Notes on a nanobody against a HicB-like antitoxin

The target was the HicB-like antitoxin domain-containing protein of a toxin-antitoxin system from Lactobacillales, possibly a single domain of it. In such systems, HicB proteins neutralize a partner toxin, HicA.

Target sequence: MLFYLAVFTQGERYITVTFPDIPSAITQGKTQEEALEMAQEVLGFALEDYEKYPKASDIVELQKQHPESTIAVIGIDMAAYNRRYHSKKAPNPFD

The site considered was a mixed surface of the target. Strand residues Thr16, Thr18, Ile26, Thr27 and Gln28 lie beside the helix residues Met38, Val42, Phe45 and Glu48, with loop residues Tyr14, Pro23, Ser24, Asp49, Glu51 and Lys89 around them. It therefore offers greasy patches, polar strand edges and acidic groups.

The binder was a nanobody of 113 residues, numbered sequentially along the chain.

Starting binder sequence: EVQLVESGGGVVQPGGSLRLSCVASRIEFFLYQGAWYRQTPGNQRDWLATIFYNGATFYADSVKGRFTVSRDNAKNTVYLQMNSLRPEDTALYYCRDMSALYWGQGTLVTVSS

Folding the sequences together gives this model.
Amino acid sequence: MLFYLAVFTQGERYITVTFPDIPSAITQGKTQEEALEMAQEVLGFALEDYEKYPKASDIVELQKQHPESTIAVIGIDMAAYNRRYHSKKAPNPFD
Amino acid sequence: EVQLVESGGGVVQPGGSLRLSCVASRIEFFLYQGAWYRQTPGNQRDWLATIFYNGATFYADSVKGRFTVSRDNAKNTVYLQMNSLRPEDTALYYCRDMSALYWGQGTLVTVSS
Repeated sequence: MLFYLAVFTQGERYITVTFPDIPSAITQGKTQEEALEMAQEVLGFALEDYEKYPKASDIVELQKQHPESTIAVIGIDMAAYNRRYHSKKAPNPFD
Repeated sequence: EVQLVESGGGVVQPGGSLRLSCVASRIEFFLYQGAWYRQTPGNQRDWLATIFYNGATFYADSVKGRFTVSRDNAKNTVYLQMNSLRPEDTALYYCRDMSALYWGQGTLVTVSS
């Protein structure tokens, strides 16, 4: 079970979700519920490319950097994620 | 089964420009979140940019200001405009969407004098 902090930022029409420790994990939703669901999906999708998972940031320091955003802890079980999506990484063209 | 097909790679001099394209293999497949990656030998894939169906864009710091991701929803195509190319941009470039199960062959960009 892995846990990463997600920053939820309300825009005009969409809530943008970013993961400070996983730059490629970016998504959005029209509601908080949709944004939360998309956050879990994008976290799994982004982590597929890592052999070693990034360290997670501290929530207190992150909240100071984003005072107008909501910060949530997003959990992912990568084994369950991989089974659910039948995800296999394509052969690396350089391997 | 849906595959994404990259094109537009080639050989270009430093300071040059290229535009890459990404299309789905099936016309009914809509690219909701198009993302560009690149990979050099011996390294993991690096994320470069993401564009959403509503036009919102996000960039890795390493390419911000030089690369622009865009889309044409009528053609179901996502583009990567690469300007001010450097030798270190030499790589195999891939696009991906969350519904794509496999990486394709990519399109090779070589920046060399």

The structures and the direction of every binding change were predicted computationally, and none was confirmed by measurement. The starting design had no reliable modelled placement on the target, so its contacts could not be read. It served as the first reference.

The first variant carried glutamine in place of Arg96 and glutamine in place of Met98, both in CDR3. The pair was predicted to be neutral, and the reference was kept. The substitutions removed a positive charge and a flexible greasy side chain, leaving two uncharged polar ones. Neither binder had a dependable pose, so the contacts could not explain the result.

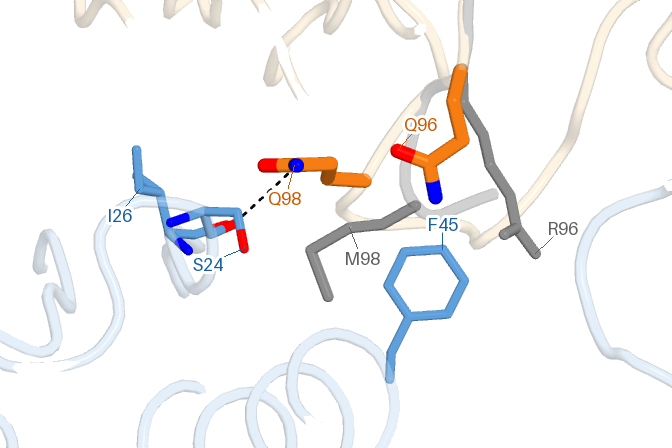
Close-up of glutamine in place of the binder's Arg96 and Met98, with the old binder laid onto the new pose; old side chains are gray, new ones orange, and the target's Ser24, Ile26 and Phe45 blue. These views use one predicted model apiece and draw its polar contacts as dashes; a bond that most other predictions lack is treated as absent in the text.

The next variant combined leucine in place of Phe58, in CDR2, with lysine in place of Arg96. It was predicted to be deleterious, and the reference stayed as it was. Leucine is greasy but lacks the aromatic ring, while lysine keeps the positive charge in a differently shaped group. Without a readable interface, the loss could not be assigned to either substitution.

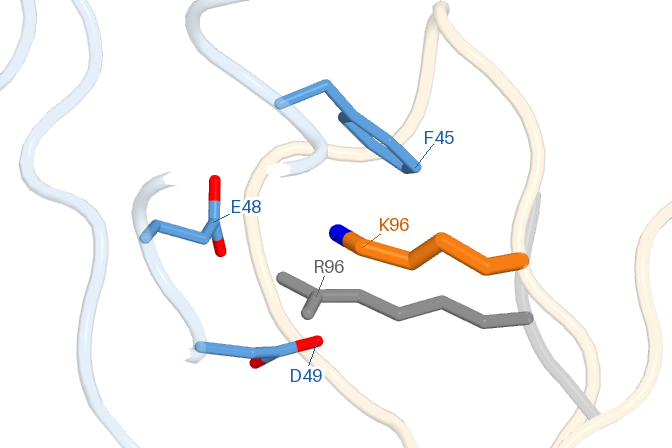
Close-up of lysine in place of the binder's Arg96, with the target's Phe45, Glu48 and Asp49.

Four substitutions were then made together: tryptophan in place of Phe52, leucine in place of Asn54, glutamic acid in place of Phe58, all in CDR2, and methionine in place of Tyr102 in CDR3. The set was predicted to be deleterious and was not carried forward. It enlarged one aromatic residue, made a polar position greasy, put a negative charge where a ring had been and removed another ring. No contacts were available to show which of these mattered.

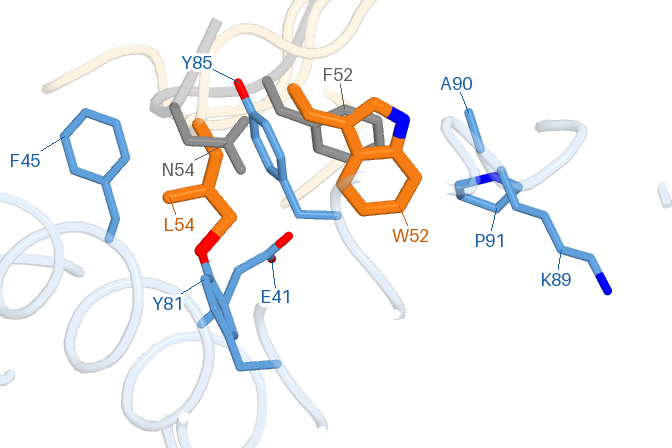
Close-up of tryptophan in place of the binder's Phe52 and leucine in place of its Asn54, with the old binder laid onto the new pose and the target's Glu41, Phe45, Tyr81, Tyr85, Lys89, Ala90 and Pro91.

Tyrosine in place of Phe52 was tested alone. It was predicted to be deleterious, so the reference did not change. The substitution keeps the ring and adds a hydroxyl, which suggests that position 52 did not welcome the extra polar group, though no dependable pose was there to support that reading.

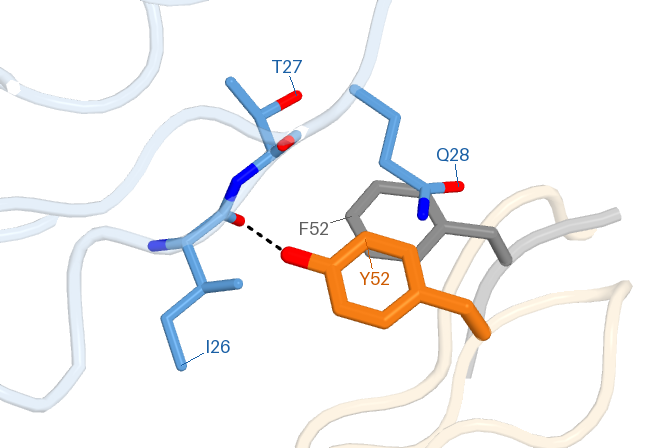
Close-up of tyrosine in place of the binder's Phe52, with the target's Ile26, Thr27 and Gln28.

Another variant held methionine in place of Tyr53 and valine in place of Phe58 in CDR2, with leucine in place of Arg96 and valine in place of Asp97 in CDR3. Taken together, these were predicted to be neutral, and the reference was retained. Two rings and two opposite charges gave way to aliphatic or flexible greasy side chains. Gains and losses may have offset one another, but the poses could not show it.

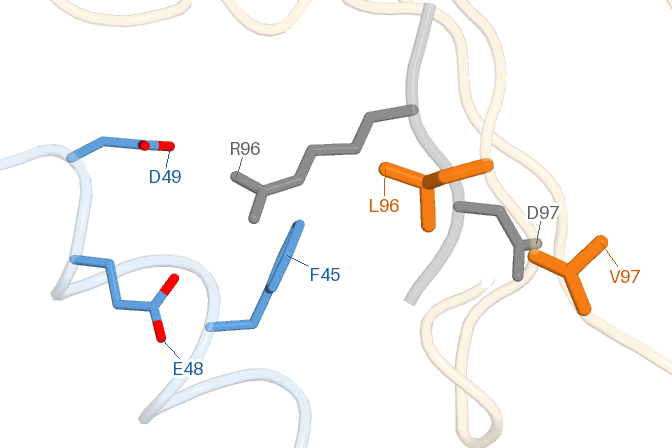
Close-up of leucine in place of the binder's Arg96 and valine in place of its Asp97, with the target's Phe45, Glu48 and Asp49.

Aspartic acid in place of Asn54 and tyrosine in place of Phe58 came next, both in CDR2. This pair was predicted to be beneficial and became the new reference. Contacts could now be read: Asp54 lay against the target's Tyr14, and Tyr58 against its Ile26. An aromatic ring beside isoleucine is a plausible greasy match, but the two substitutions were not separated, and the missing earlier pose prevented a direct comparison.

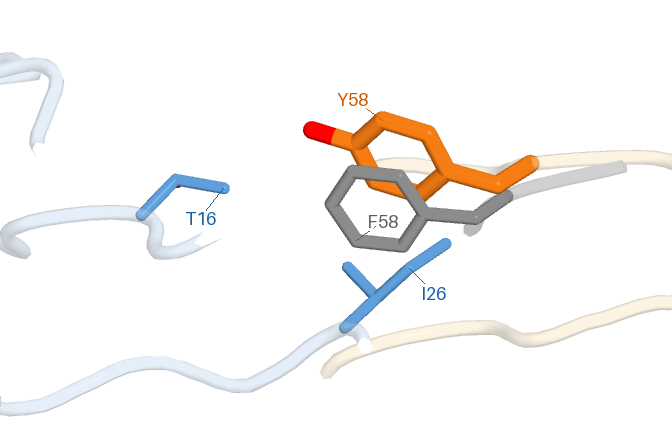
Close-up of tyrosine in place of the binder's Phe58, with the target's Thr16 and Ile26.

On that background, threonine in place of Phe52 was predicted to be beneficial, and it was carried forward. Phe52 had covered the target's Ile26, Thr27 and Gln28, whereas Thr52 made only light contact with Thr16, Ile26 and Gln28. Elsewhere, the binder's Tyr32 came against Tyr14, Gln44 against Asp49 and Thr50 against Ile26. The smaller side chain may have let these neighbors settle closer, offsetting the contact lost at position 52 itself.

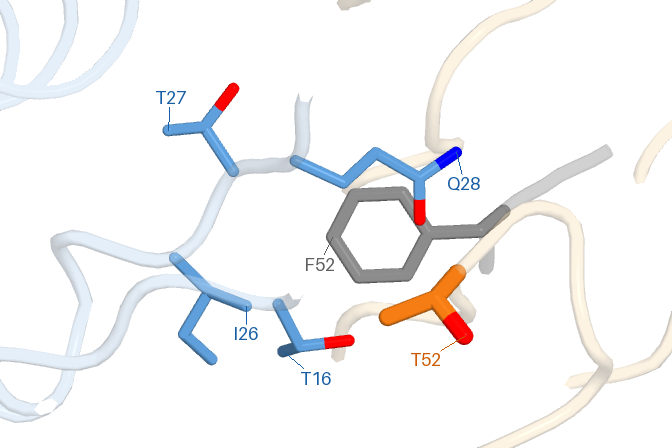
Close-up of threonine in place of the binder's Phe52, with the target's Thr16, Ile26, Thr27 and Gln28.

Glutamic acid in place of Tyr58 followed as a single substitution. It was predicted to be deleterious, and the reference was kept. Tyr58 had rested on the target's Thr18 and Ile26; Glu58 kept only Ile26. Thr52 gained contact with Ile26, but Tyr37 and Trp103 of the binder both left Phe45, and Gln44 left Asp49. A charged side chain is probably a poor partner for isoleucine.

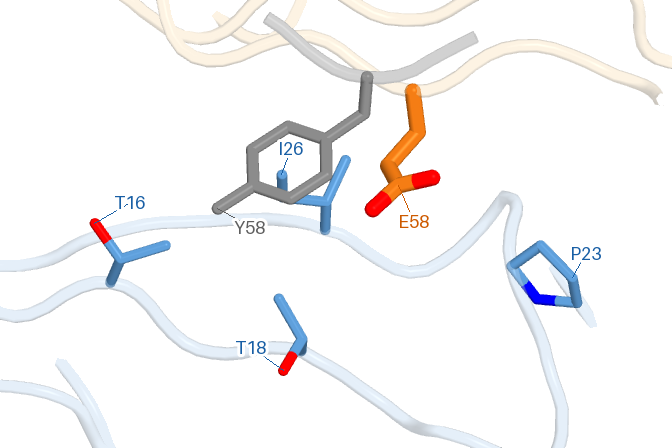
Close-up of glutamic acid in place of the binder's Tyr58, with the target's Thr16, Thr18, Pro23 and Ile26.

The following variant had methionine in place of Thr50, in CDR2, and isoleucine in place of Tyr102, in CDR3. Its effect was predicted to be strongly deleterious, and it was set aside. Met50 still met the target's Ile26. Tyr102, however, had bonded through its side chain to the backbone of Lys88 and lain along Lys88, Lys89 and Ala90; Ile102 only grazed Phe45. The binder's Gln33 gained a hydrogen bond and packing with Thr27, and Arg96 gained a salt bridge with Glu48, while Tyr32 lost Tyr14 and both Tyr37 and Trp103 lost Phe45. Isoleucine cannot replace a side-chain hydrogen bond, which may account for part of the loss, but the larger residue at 50 was not tested separately.

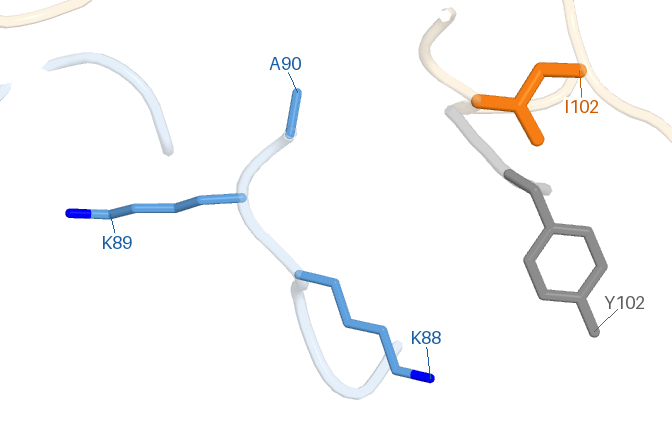
Close-up of isoleucine in place of the binder's Tyr102, with the target's Lys88, Lys89 and Ala90.

Arginine in place of Thr50 was then paired with aspartic acid in place of Tyr102. The combination was predicted to be strongly deleterious, leaving the reference unchanged. The dependable pose disappeared, and with it the readable contacts of Thr50 with the target's Ile26 and of Tyr102 with Lys88, Lys89 and Ala90. A long charged side chain may suit the neighborhood of Ile26 poorly, but the shares of the two substitutions remain unknown.

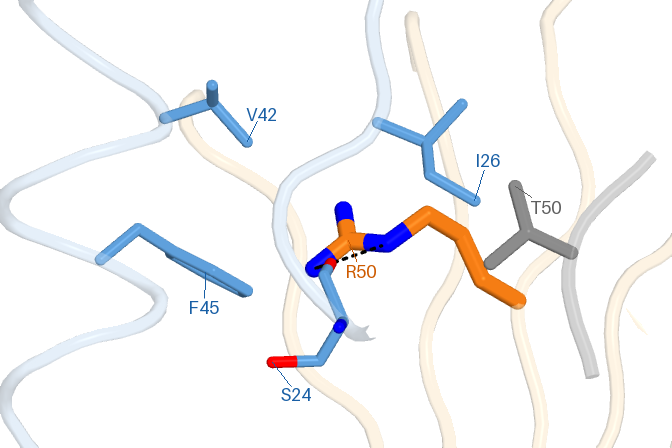
Close-up of arginine in place of the binder's Thr50, with the target's Ser24, Ile26, Val42 and Phe45.

Asparagine in place of Phe30, in CDR1, was joined with histidine in place of Tyr53, in CDR2. The variant was predicted to be neutral, and the reference stood. Residue 30 had no steady target contact before or after. Tyr53 had packed on the target's Arg13 and Tyr14; His53 kept Tyr14 and the hydrogen bond from the binder's backbone to Gln28. That largely preserved interaction fits the unchanged prediction.

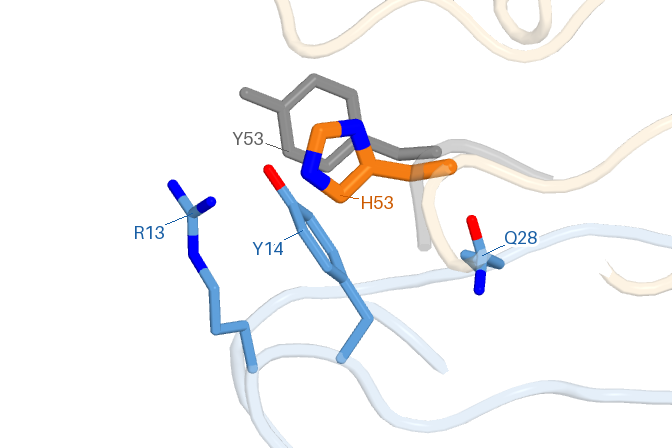
Close-up of histidine in place of the binder's Tyr53, with the target's Arg13, Tyr14 and Gln28.

Valine in place of Tyr53 was combined with asparagine in place of Ser99, in CDR3. The pair was predicted to be beneficial and became the reference. Val53 gave up the target's Arg13 but packed on Tyr14 and Gln28, with the backbone hydrogen bond to Gln28 intact. Residue 99 had no steady target contact in either form. The binder's Gln39 gained packing on Asn92, and Arg96 a salt bridge with Glu41. A compact greasy residue appears compatible with position 53, though the benefit cannot be credited to it alone.

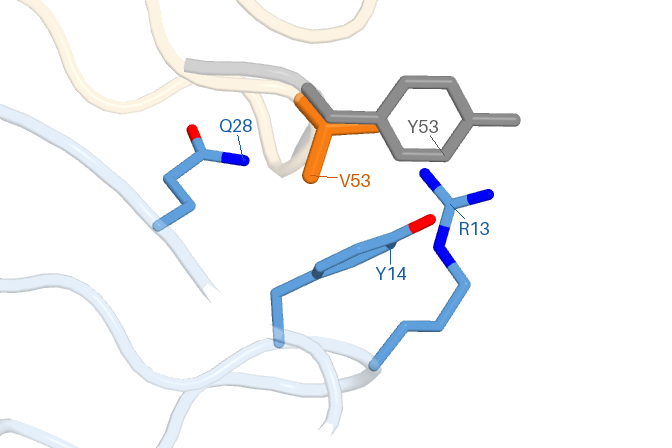
Close-up of valine in place of the binder's Tyr53, with the target's Arg13, Tyr14 and Gln28.

Isoleucine in place of Thr50 and tryptophan in place of Tyr58 were introduced together. They were predicted to be strongly deleterious and were not carried forward. Ile50 still touched the target's Ile26, and Trp58 still touched Thr18 and Ile26, but the whole pose shifted. New bonds linked the binder's Gln33 to Thr27, Asp54 to Gln28 and Arg96 to Glu48; packing was lost between Tyr32 and Tyr14, Gln39 and Asn92, and Arg45 and Phe45. The added bulk may have forced the shift, since the local contacts alone do not explain so large a loss.

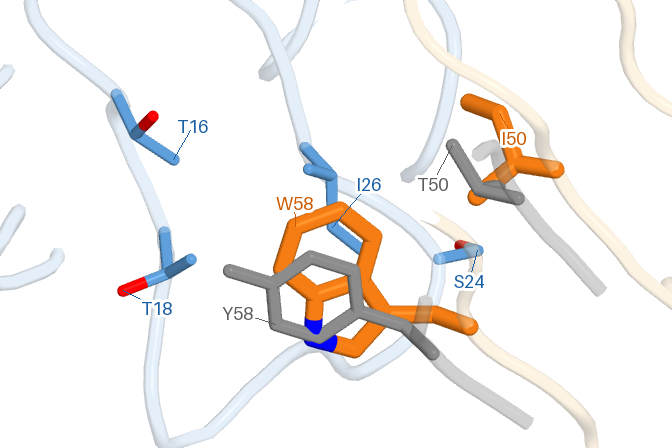
Close-up of tryptophan in place of the binder's Tyr58 and isoleucine in place of its Thr50, with the target's Thr16, Thr18, Ser24 and Ile26.

Threonine in place of Glu28, in CDR1, and threonine in place of Ala100, in CDR3, made up another variant. It was predicted to be neutral, and the reference was unchanged. Neither position had a steady target contact before or after, which fits the absence of an effect.

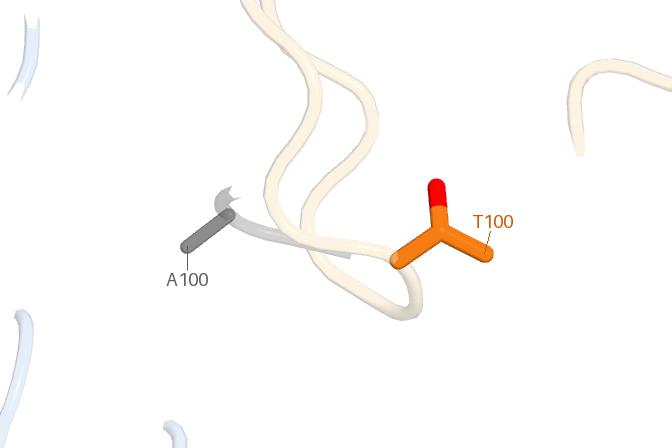
Close-up of threonine in place of the binder's Ala100, with the old binder laid onto the new pose and no target residue close enough to be drawn.

A broader variant placed valine at Gln33 and phenylalanine at Gly34 in CDR1, phenylalanine at Tyr58 in CDR2 and glycine at Leu101 in CDR3. The set was predicted to be beneficial and became the reference. Gln33 had bonded through its side chain to the backbone of the target's Ile26; Val33 made only light contact with Ile26, Thr27 and Gln28. Phe34 had no steady contact, Phe58 kept Thr18 and Ile26, and Gly101 exchanged packing on Lys88 for a slight touch on Phe45. Asp54 gained hydrogen bonds to Gln28 from both backbone and side chain, and Arg96 one to the backbone of Phe45, while Tyr32, Tyr37 and Gln39 lost their packing. The new polar contacts may have outweighed those losses, but no single substitution can claim the gain.

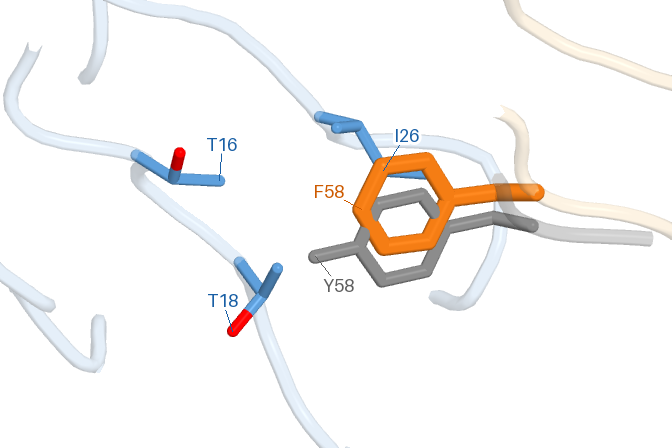
Close-up of phenylalanine in place of the binder's Tyr58, with the target's Thr16, Thr18 and Ile26.

Leucine in place of Phe58 was tested alone on this background. It was predicted to be deleterious, and the reference was kept. Leu58 held on to the target's Ile26 but lost Thr18, consistent with the ring covering more of this patch than a branched aliphatic chain.

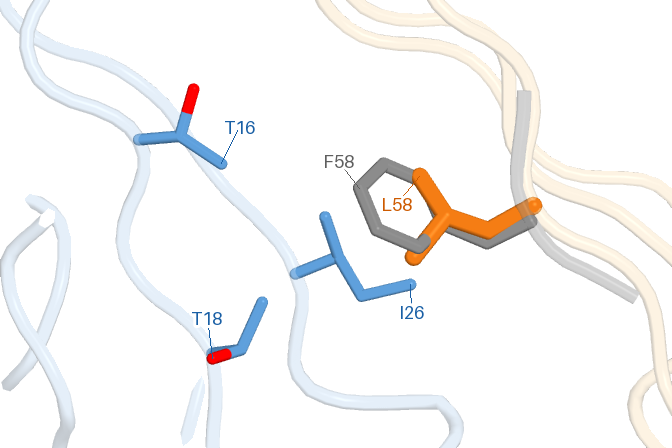
Close-up of leucine in place of the binder's Phe58, with the target's Thr16, Thr18 and Ile26.

The best design overall was therefore the four-substitution variant that restored Phe58, and it was predicted to bind far better than the starting design.

Final binder sequence: EVQLVESGGGVVQPGGSLRLSCVASRIEFFLYVFAWYRQTPGNQRDWLATITVDGATFYADSVKGRFTVSRDNAKNTVYLQMNSLRPEDTALYYCRDMNAGYWGQGTLVTVSS

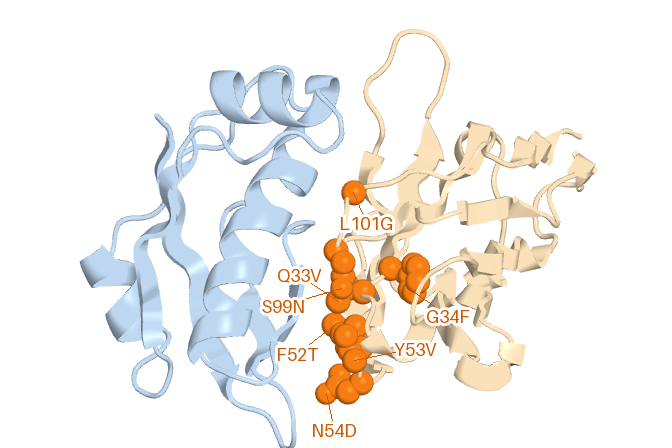
The whole final complex, with the target pale blue, the binder pale orange and the side chains that differ from the start shown as orange spheres.

What this target wants, as far as the predictions show, is a compact CDR2 over its strands and a positive charge near its acidic helix end. At position 58 they favor an aromatic side chain, phenylalanine or tyrosine, against Thr18 and Ile26; glutamic acid and leucine each fared worse alone, while tryptophan was tried only alongside a change at 50. At 52 they favor small threonine over phenylalanine. Threonine also looks best kept at 50, where methionine, arginine and isoleucine all appeared in strongly deleterious variants, though never alone. Valine at 53 and aspartic acid at 54 accompany contacts with Tyr14 and Gln28, but neither was isolated.

In the final model, Arg96 bonds to Phe45 and pairs with Glu48, and the framework's Arg45 pairs with Asp49. Trp47 covers Pro23, Ser24 and Ile26, while Met98 meets Val42 and Asn99 meets Met38. These are reasons to keep those residues, not proof that each is needed: early changes at 96 and 98 gave neutral results in combination, before any pose could be trusted. The predictions advise against charge at 58, and suggest caution with bulk or charge at 50 and with replacing Tyr102, whose changes always came with others.